The target was a DUF4334 domain-containing protein from Actinomycetes, possibly a single domain of the full protein. Its binding site lay across several strands, with adjoining loops and a short stretch of helix. The binder was a 121-residue nanobody, numbered sequentially rather than by an antibody convention. All structures and effects were computed, not measured.

Target sequence: MCRALDKSGWYGKTFHSTMDAEPLICRAEDGTLFSDVELGGGKATLWNIEFRGEVTATMVYDGRAVFDHFKRLDDNTLMGIMNGRPELVLAGGEFFYFLLERV

Starting nanobody: QVQLVESGGGLVQAGGSLRLSCAASGYISSINYMGWFRQAPGKEREGVAAMKLSDGRQLYADSVKGRFTISRDKGKNTVYLQMDSLKPEDTATYYCAAFIYMGGVNSVSQWGQGTQVTVSS

Here is the predicted structure of the unmutated complex.
């Protein structure tokens, strides 16, 4: 998963509602943005899920065994932790951590 | 390649202070944020503080706001975490992290080795 993200042109995520989110907004070669539903296996939904004793908003992918746990850093910035099957989500034995900044 | 080296951990009594340092070397021109995470036994690694290197913007977890301060050495690729008013719940291994763009999203690409901070009551 992590290697595919690096090469995919991954740009960000879109949150329409708790039942309607797009986890993999990508930038095409011509610069346009699109939702890459093939790479992500569909869209996603949001749930409150416990991870290691803490309950946070979590993006659950429709077609991949991948979950992104979010923690708020400020009004415009989230820290994301990609969880799921180890072969899909670990990089060098560690979870993949990323920042989402509100545009 | 980027290499990150932490220092400054140790044992301190509650209410005390420590200052952590993280020196970055290698291909550092791609780094957009540097920051600190911590991990206590049995818990997830959690973000503590981060700094955007281009403009100095600082981000903090709610649990450390007002007690911890991230800073950088201008002209060197070193960030610091000043930890004041330490509490036993701050006990953890602290890791330095470097964020680069993966596509257009800042993601941790490199971790330091970790430095232990233990706060006794």
């Amino acid at each position: 998963m992590c290697r595919a993200l690096d090469k995919s042109g991954w740009y960000g995520k879109t949150f329409h509602s708790t039942m309607d989110a797009e986890p993999l907004i990508c930038r095409a070669e011509d610069g346009t943005l699109f939702s890459d539903v093939e790479l992500g296996g569909g869209k996603a939904t949001l749930w409150n899920i416990e991870f290691r004793g803490e309950v946070t908003a979590t993006m659950v992918y429709d077609g991949r065994a991948v979950f992104d746990h979010f923690k708020r850093l400020d009004d415009n910035t989230l820290m994301g932790i990609m969880n799921g099957r180890p072969e899909l989500v670990l990089a060098g034995g560690e979870f993949f951590y990323f920042l989402l900044e509100r545009v | 390649q980027v290499q990150l080296v932490e220092s400054g951990g140790g044992l301190v009594q509650a209410g005390g202070s420590l200052r952590l340092s993280c020196a970055a070397s290698g291909y550092i021109s791609s780094i957009n944020y540097m920051g600190w995470f911590r991990q206590a036994p049995g818990k997830e690694r959690e973000g503590v503080a981060a700094m955007k290197l281009s403009d100095g913007r600082q981000l903090y977890a709610d649990s450390v706001k007002g007690r911890f301060t991230i800073s950088r050495d201008k002209g060197k690729n070193t960030v610091y975490l000043q930890m004041d008013s330490l509490k036993p719940e701050d006990t953890a291994t602290y890791y330095c992290a470097a964020f680069i763009y993966m596509g257009g999203v800042n993601s941790v690409s490199q971790w330091g080795q970790g430095t232990q901070v233990t706060v006794s009551s």

In the starting model, the nanobody's CDR3 formed backbone hydrogen bonds with target Trp10, Tyr97 and Leu99. Framework Phe37 and Trp111 also lay against target Tyr97, while CDR2 faced target Leu73, Asp74 and Thr77. Each round applied substitutions to the best design so far, initially the starting nanobody, and was compared with it.

In round 1, Phe99Ile + Asn106Ser, both in CDR3, left predicted affinity about the same. Ile99 still touched target Leu99 but no longer reached target Met79. Ser106 preserved the hydrogen bond to target Leu99, which ran between backbones and needed no particular side chain. Neither substitution was kept.

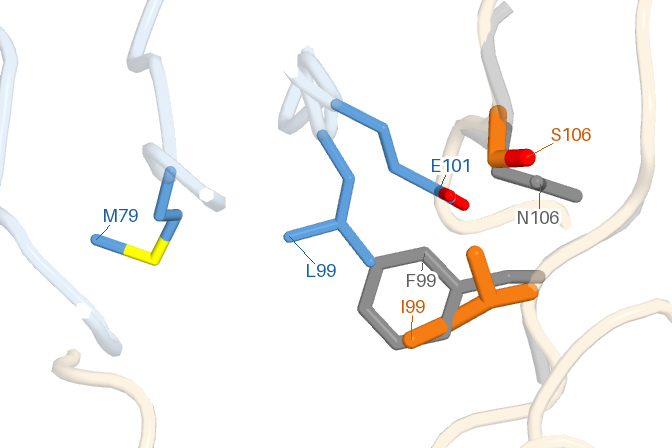
Phe99Ile + Asn106Ser beside target Met79, Leu99 and Glu101, with old side chains gray, new ones orange and target residues blue. The close-ups each come from a single predicted structure, whose polar contacts are dashed; the text counts only contacts that most of the models share.

Round 2, Val105Phe + Asn106Ser, was predicted to be neutral. Val105 had nestled among target Trp10, Tyr11 and Phe98; the larger phenylalanine exchanged Tyr11 for target Phe96, and Ser106 again held its backbone bond. This aromatic patch apparently accepted a ring without rewarding it, and the pair was dropped.

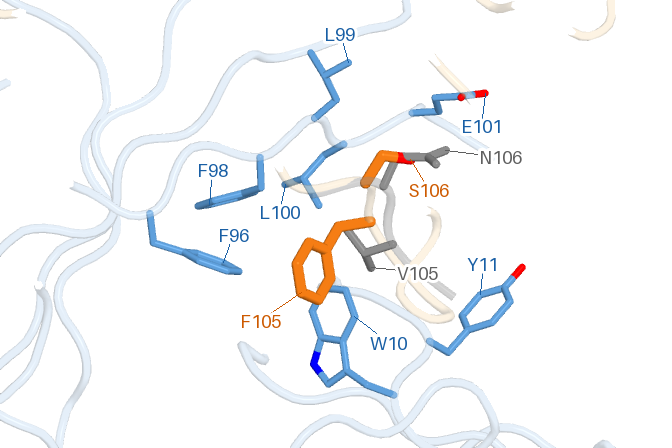
Val105Phe + Asn106Ser near target Trp10, Tyr11, Phe96 and Phe98.

With Leu59Gln + Ser107Phe in round 3, binding was expected to be far poorer. CDR2 Leu59 had rested on target Leu73 and Thr77, and CDR3 Ser107 on target Phe96 and Phe98. The variant could not be placed reliably, so the loss could not be assigned to either the polar glutamine or the bulky ring.

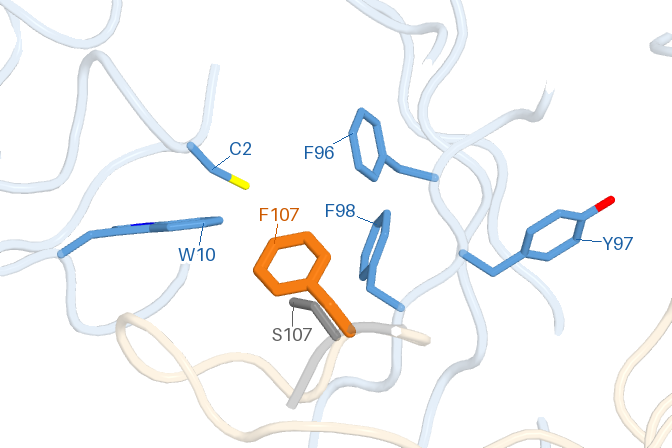
Ser107Phe near target Trp10, Phe96, Tyr97 and Phe98.

In round 4, Tyr33Glu + Val105Tyr had a strongly unfavorable predicted effect. CDR1 Tyr33 had covered target Leu99 and hydrogen-bonded to target Glu101. No dependable complex emerged, but glutamate plausibly brought like charges together, and tyrosine may have fitted the aromatic patch less well than phenylalanine.

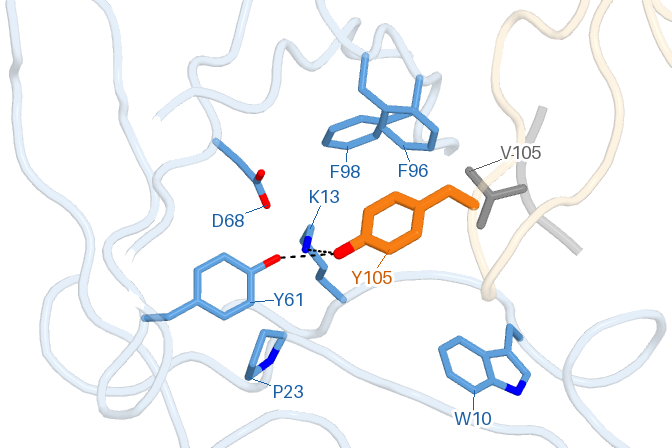
Val105Tyr with target Trp10, Phe96 and Phe98 among its surroundings.

The Arg57Asp + Gly103Ala variant of round 5 looked like a far worse binder in the prediction. CDR2 Arg57 had formed a salt bridge with target Asp74 and a hydrogen bond with target Thr77, whereas CDR3 Gly103 only grazed the target. The binding mode became uncertain. Charge reversal beside Asp74 was a likely cause, although alanine could also have constrained the loop.

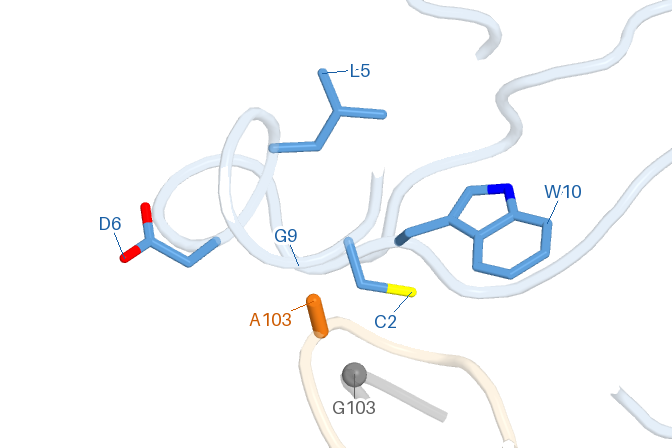
Gly103Ala near target Asp6, Gly9 and Trp10.

In round 6, Leu59Ser + Ser107Tyr produced no real change in computed affinity. Ser59 stayed against target Leu73 and added hydrogen bonds to target Asp74 and Thr77. Tyr107 touched target Phe98 but not Phe96, and CDR3 lost contacts with target Trp10 and Tyr11. Gains and losses may have cancelled, and neither substitution was retained.

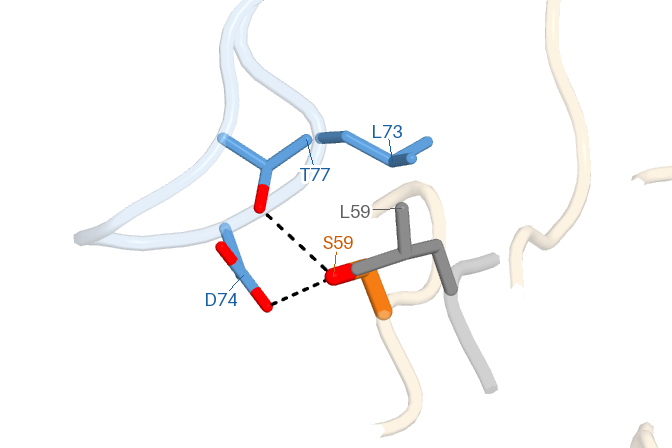
Leu59Ser beside target Leu73, Asp74 and Thr77.

The prediction for round 7, Arg57Tyr + Val108Leu, was neutral. Tyr57 lay against target Asp74 and hydrogen-bonded to it, suggesting that an uncharged donor could stand in for the salt bridge. CDR3 Leu108 reproduced valine's backbone bond and packing with target Tyr97. The pair was not adopted.

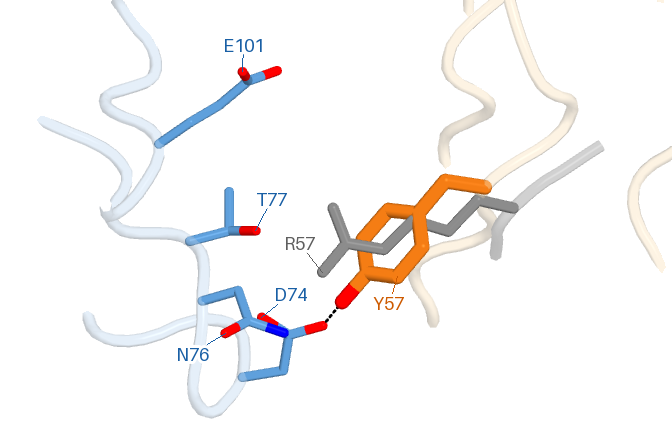
Arg57Tyr near target Asp74, Asn76, Thr77 and Glu101.

With Leu59Asp + Val108Leu in round 8, binding was expected to be poorer. The variant had no trustworthy placement. Because Leu108 had just been tolerated, suspicion fell on Asp59, which replaced leucine's contact with target Leu73 and Thr77 by a negative charge close to target Asp74.

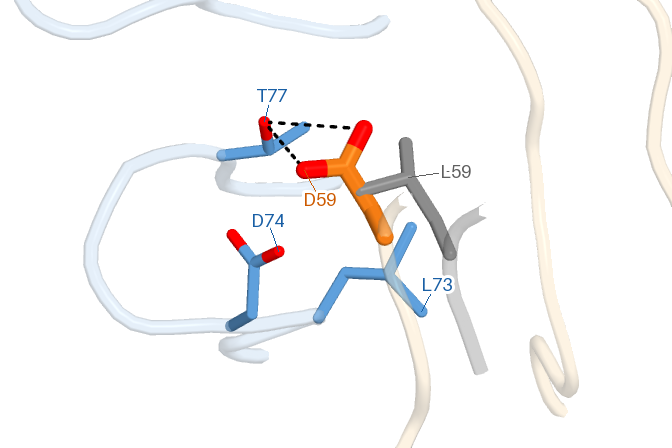
Leu59Asp beside target Leu73, Asp74 and Thr77.

In round 9, Leu59Tyr + Gly104Phe was predicted to be highly unfavorable. CDR3 Gly104 had made a backbone bond with target Trp10, and a large ring there may have obstructed that close approach. Tyr59 could equally have crowded target Leu73; the model was too uncertain to distinguish these explanations.

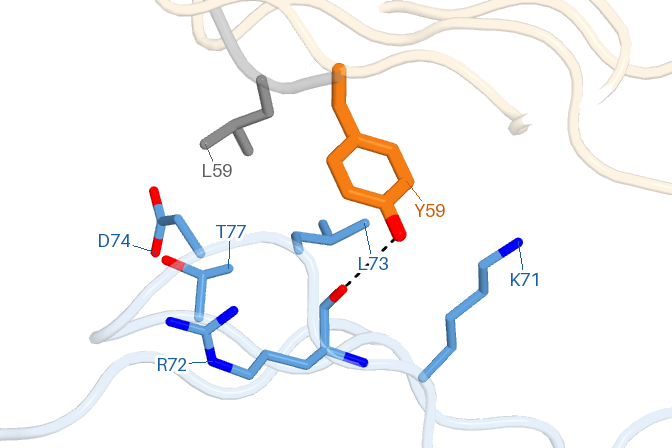
Leu59Tyr near target Lys71, Arg72, Leu73, Asp74 and Thr77.

The Leu59Glu + Phe99Tyr variant of round 10 was modelled as a much worse binder. Its contacts could not be established. Glu59 again put an acid near target Asp74, consistent with round 8, although the hydroxyl of Tyr99 might also have disturbed packing against target Met79 and Leu99.

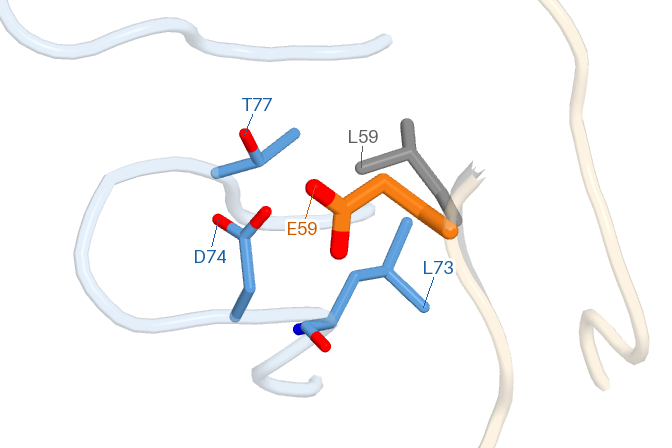
Leu59Glu, laid onto the earlier design's pose, beside target Leu73, Asp74 and Thr77.

In round 11, Tyr33Val + Asn106Asp lowered predicted affinity. No reliable pose was obtained. Valine lacked the reach and hydroxyl with which Tyr33 had engaged target Leu99 and Glu101, while Asp106 added negative charge in the same neighborhood. Either could have contributed.

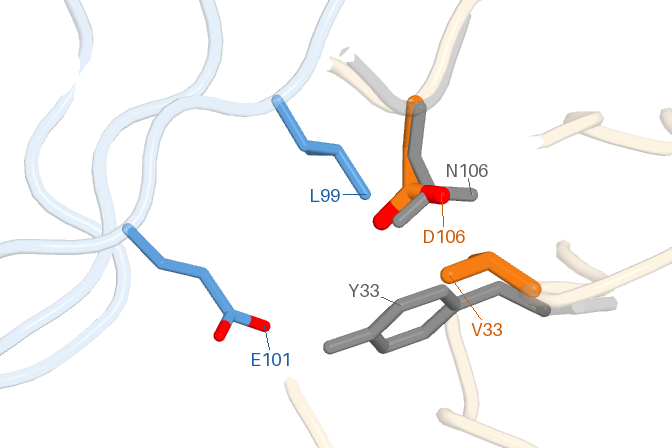
Tyr33Val + Asn106Asp near target Leu99 and Glu101.

Round 12, Phe99Tyr + Met102Trp, was computed to be neutral. Tyr99 kept target Leu99 but lost Met79, and CDR3 Trp102 leaned on target Asp6 where methionine had met target Phe96. The backbone bond from Gly104 to target Trp10 disappeared. The pair was dropped, but the tolerance of Tyr99 pointed to Glu59 as the likelier problem in round 10.

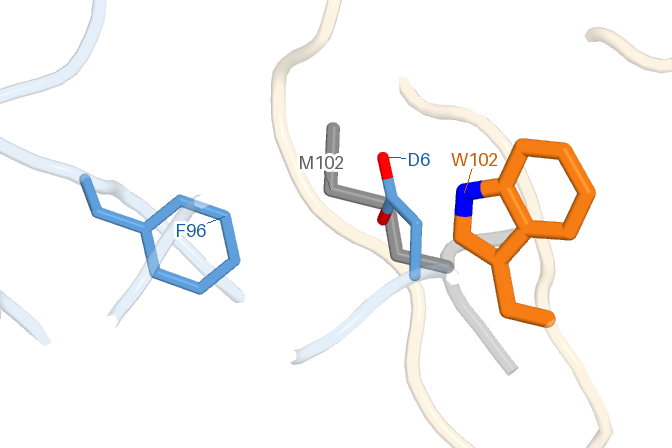
Met102Trp with target Asp6 and Phe96.

With Tyr33Trp + Ser107Met in round 13, binding was expected to be comparable. Trp33 lay across target Leu99 and Glu101 without tyrosine's hydrogen bond, and binder Arg57 gained a salt bridge to that glutamate. Met107 touched target Phe96 but not Phe98, and Gly104 again lost its backbone bond. The best design so far was unchanged.

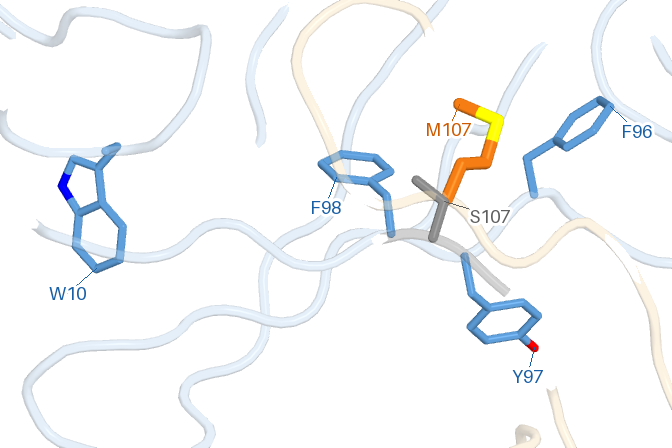
Ser107Met near target Trp10, Phe96, Tyr97 and Phe98.

In round 14, Tyr33Trp + Gly104Ala had a favorable predicted effect, and both substitutions were carried forward. The pose shifted. Trp33 rested on target Leu99, and binder Asn32 took over hydrogen bonding to target Glu101. Ala104 gave up glycine's bond to target Trp10 and only brushed target Tyr11 and Glu101. Since Trp33 had brought no gain alongside Met107, alanine may have helped by reshaping the loop, but its effect was not isolated.

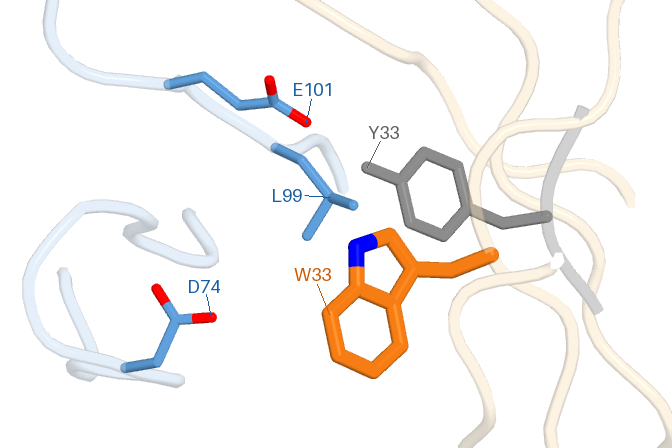
Tyr33Trp near target Asp74, Leu99 and Glu101.

The Phe99Leu + Asn106Ser variant of round 15 was predicted to be a far better binder and became the best design so far. Phe99 had spanned target Tyr97, Phe98 and Leu99; the smaller leucine touched only the last. In the shifted pose, Asn106 had bonded to the backbone of target Trp10 and Tyr11, whereas Ser106 restored backbone pairing with target Leu99. Ala104 now formed backbone bonds with target Tyr11 and Glu101. The smaller side chains may have let CDR3 seat better. Ser106 had brought no gain in rounds 1 and 2, so the benefit apparently depended on the accompanying substitutions.

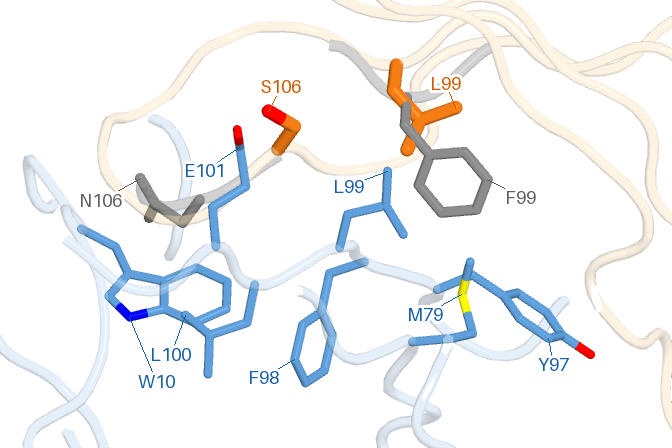
Phe99Leu + Asn106Ser near target Trp10, Met79, Tyr97, Phe98, Leu99 and Glu101.

In round 16, Tyr101Phe + Gly103Val caused a steep decline in predicted affinity. Both original CDR3 residues had only skimmed target Arg27, with Gly103 also near target Tyr11, and the variant could not be positioned reliably. These faint contacts did not explain the loss, although branched valine may have disrupted a turn that needed glycine.

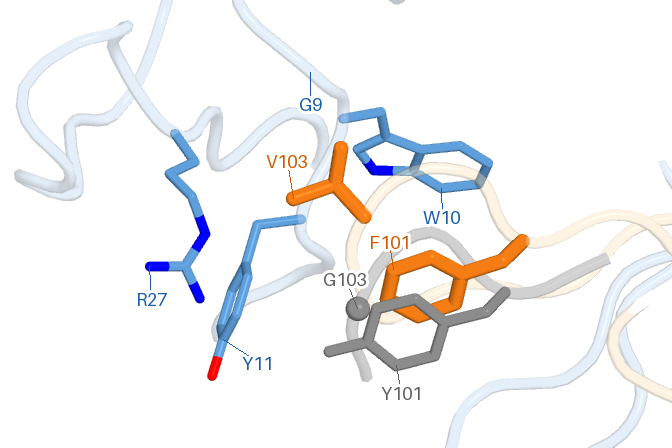
Tyr101Phe + Gly103Val near target Gly9, Trp10, Tyr11 and Arg27.

The prediction for round 17, Met102Val + Ala104Gly, was far worse. Met102 had contacted target Leu5 and Trp10 and bonded through its backbone to target Arg27; valine touched target Leu5, Asp6 and Phe96 instead. Gly104 returned to target Trp10, abandoning alanine's backbone bonds with target Tyr11 and Glu101 and its packing against target Tyr11 and Val103. Binder Val105 also lost its backbone bond to target Tyr11, and binder Lys52 its salt bridge to target Glu101. Together, the substitutions appeared to undo the loop's new arrangement.

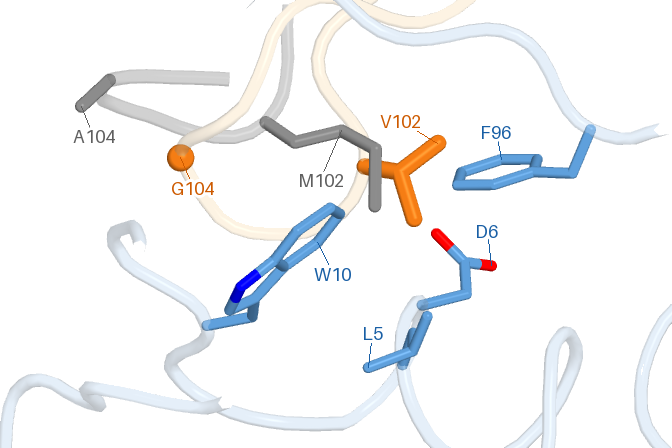
Met102Val + Ala104Gly, with the old binder laid onto the new pose, near target Leu5, Asp6, Trp10 and Phe96.

With Met34Ile + Ser107Ala in round 18, binding was expected to be better, and both were kept. Neither methionine nor isoleucine at CDR1 position 34 made steady contact with the target. Ala107 lay against target Phe96 as serine had, and framework Arg45 regained packing with target Glu94. The contacts explained little; a methyl group may have suited the aromatic ring, or Ile34 may have steadied the nanobody internally.

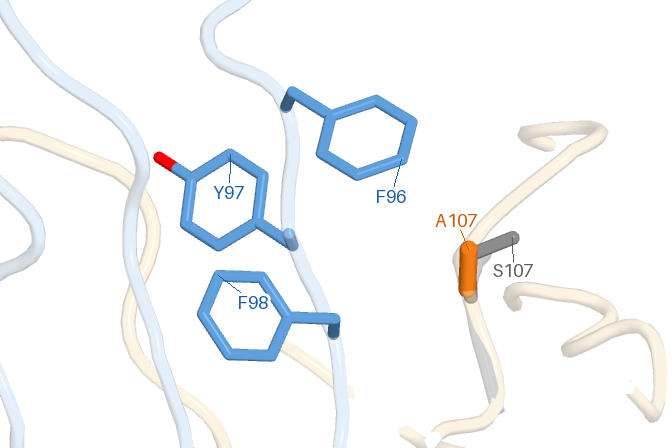
Ser107Ala beside target Phe96, Tyr97 and Phe98.

In round 19, Ser106Phe + Ala107Asn was predicted to be very unfavorable. The variant had no credible pose. A bulky ring could have prevented position 106 from pairing with the backbone of target Leu99, while asparagine placed a polar amide against target Phe96.

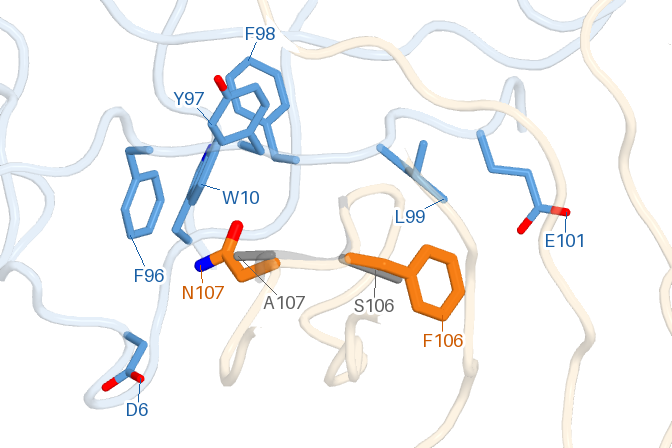
Ser106Phe + Ala107Asn near target Trp10, Phe96, Tyr97, Phe98 and Leu99.

The best design overall came from round 18 and carried Tyr33Trp + Met34Ile + Phe99Leu + Gly104Ala + Asn106Ser + Ser107Ala. It was predicted to bind far better than the starting nanobody, with a confidently modelled interface.

Final nanobody: QVQLVESGGGLVQAGGSLRLSCAASGYISSINWIGWFRQAPGKEREGVAAMKLSDGRQLYADSVKGRFTISRDKGKNTVYLQMDSLKPEDTATYYCAALIYMGAVSAVSQWGQGTQVTVSS

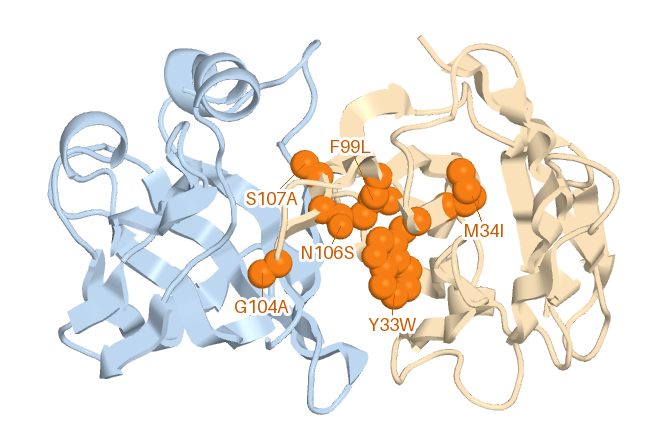
The final complex, with the target pale blue, the binder pale orange and side chains that differ from the start as orange spheres.

The predictions favored a CDR3 whose backbone paired with target Tyr11, Tyr97, Leu99 and Glu101 through binder positions 104, 105, 106 and 108. The preferred side chains were compact: alanine at 104 and 107, serine at 106 and valine at 105 and 108, with Gly103 retained and Met102 reaching target Leu5 and Trp10. Binder Trp33, Leu59 and Leu99 supplied hydrophobic cover for target Leu99, as framework Phe37 and Trp111 did for target Tyr97. Around this core, binder Lys52 and Arg57 met target Glu101, binder Arg45 met target Glu94, and binder Glu46 met target Lys71.

The predictions disfavored variants with acids at binder positions 33, 57, 59 or 106, near target Asp74 and Glu101, and those with phenylalanine at 104 or 106 or a replacement for Gly103. Larger residues at 105 and 107 were at best neutral. Because every substitution was tested in a pair, these preferences remained inferences about individual positions.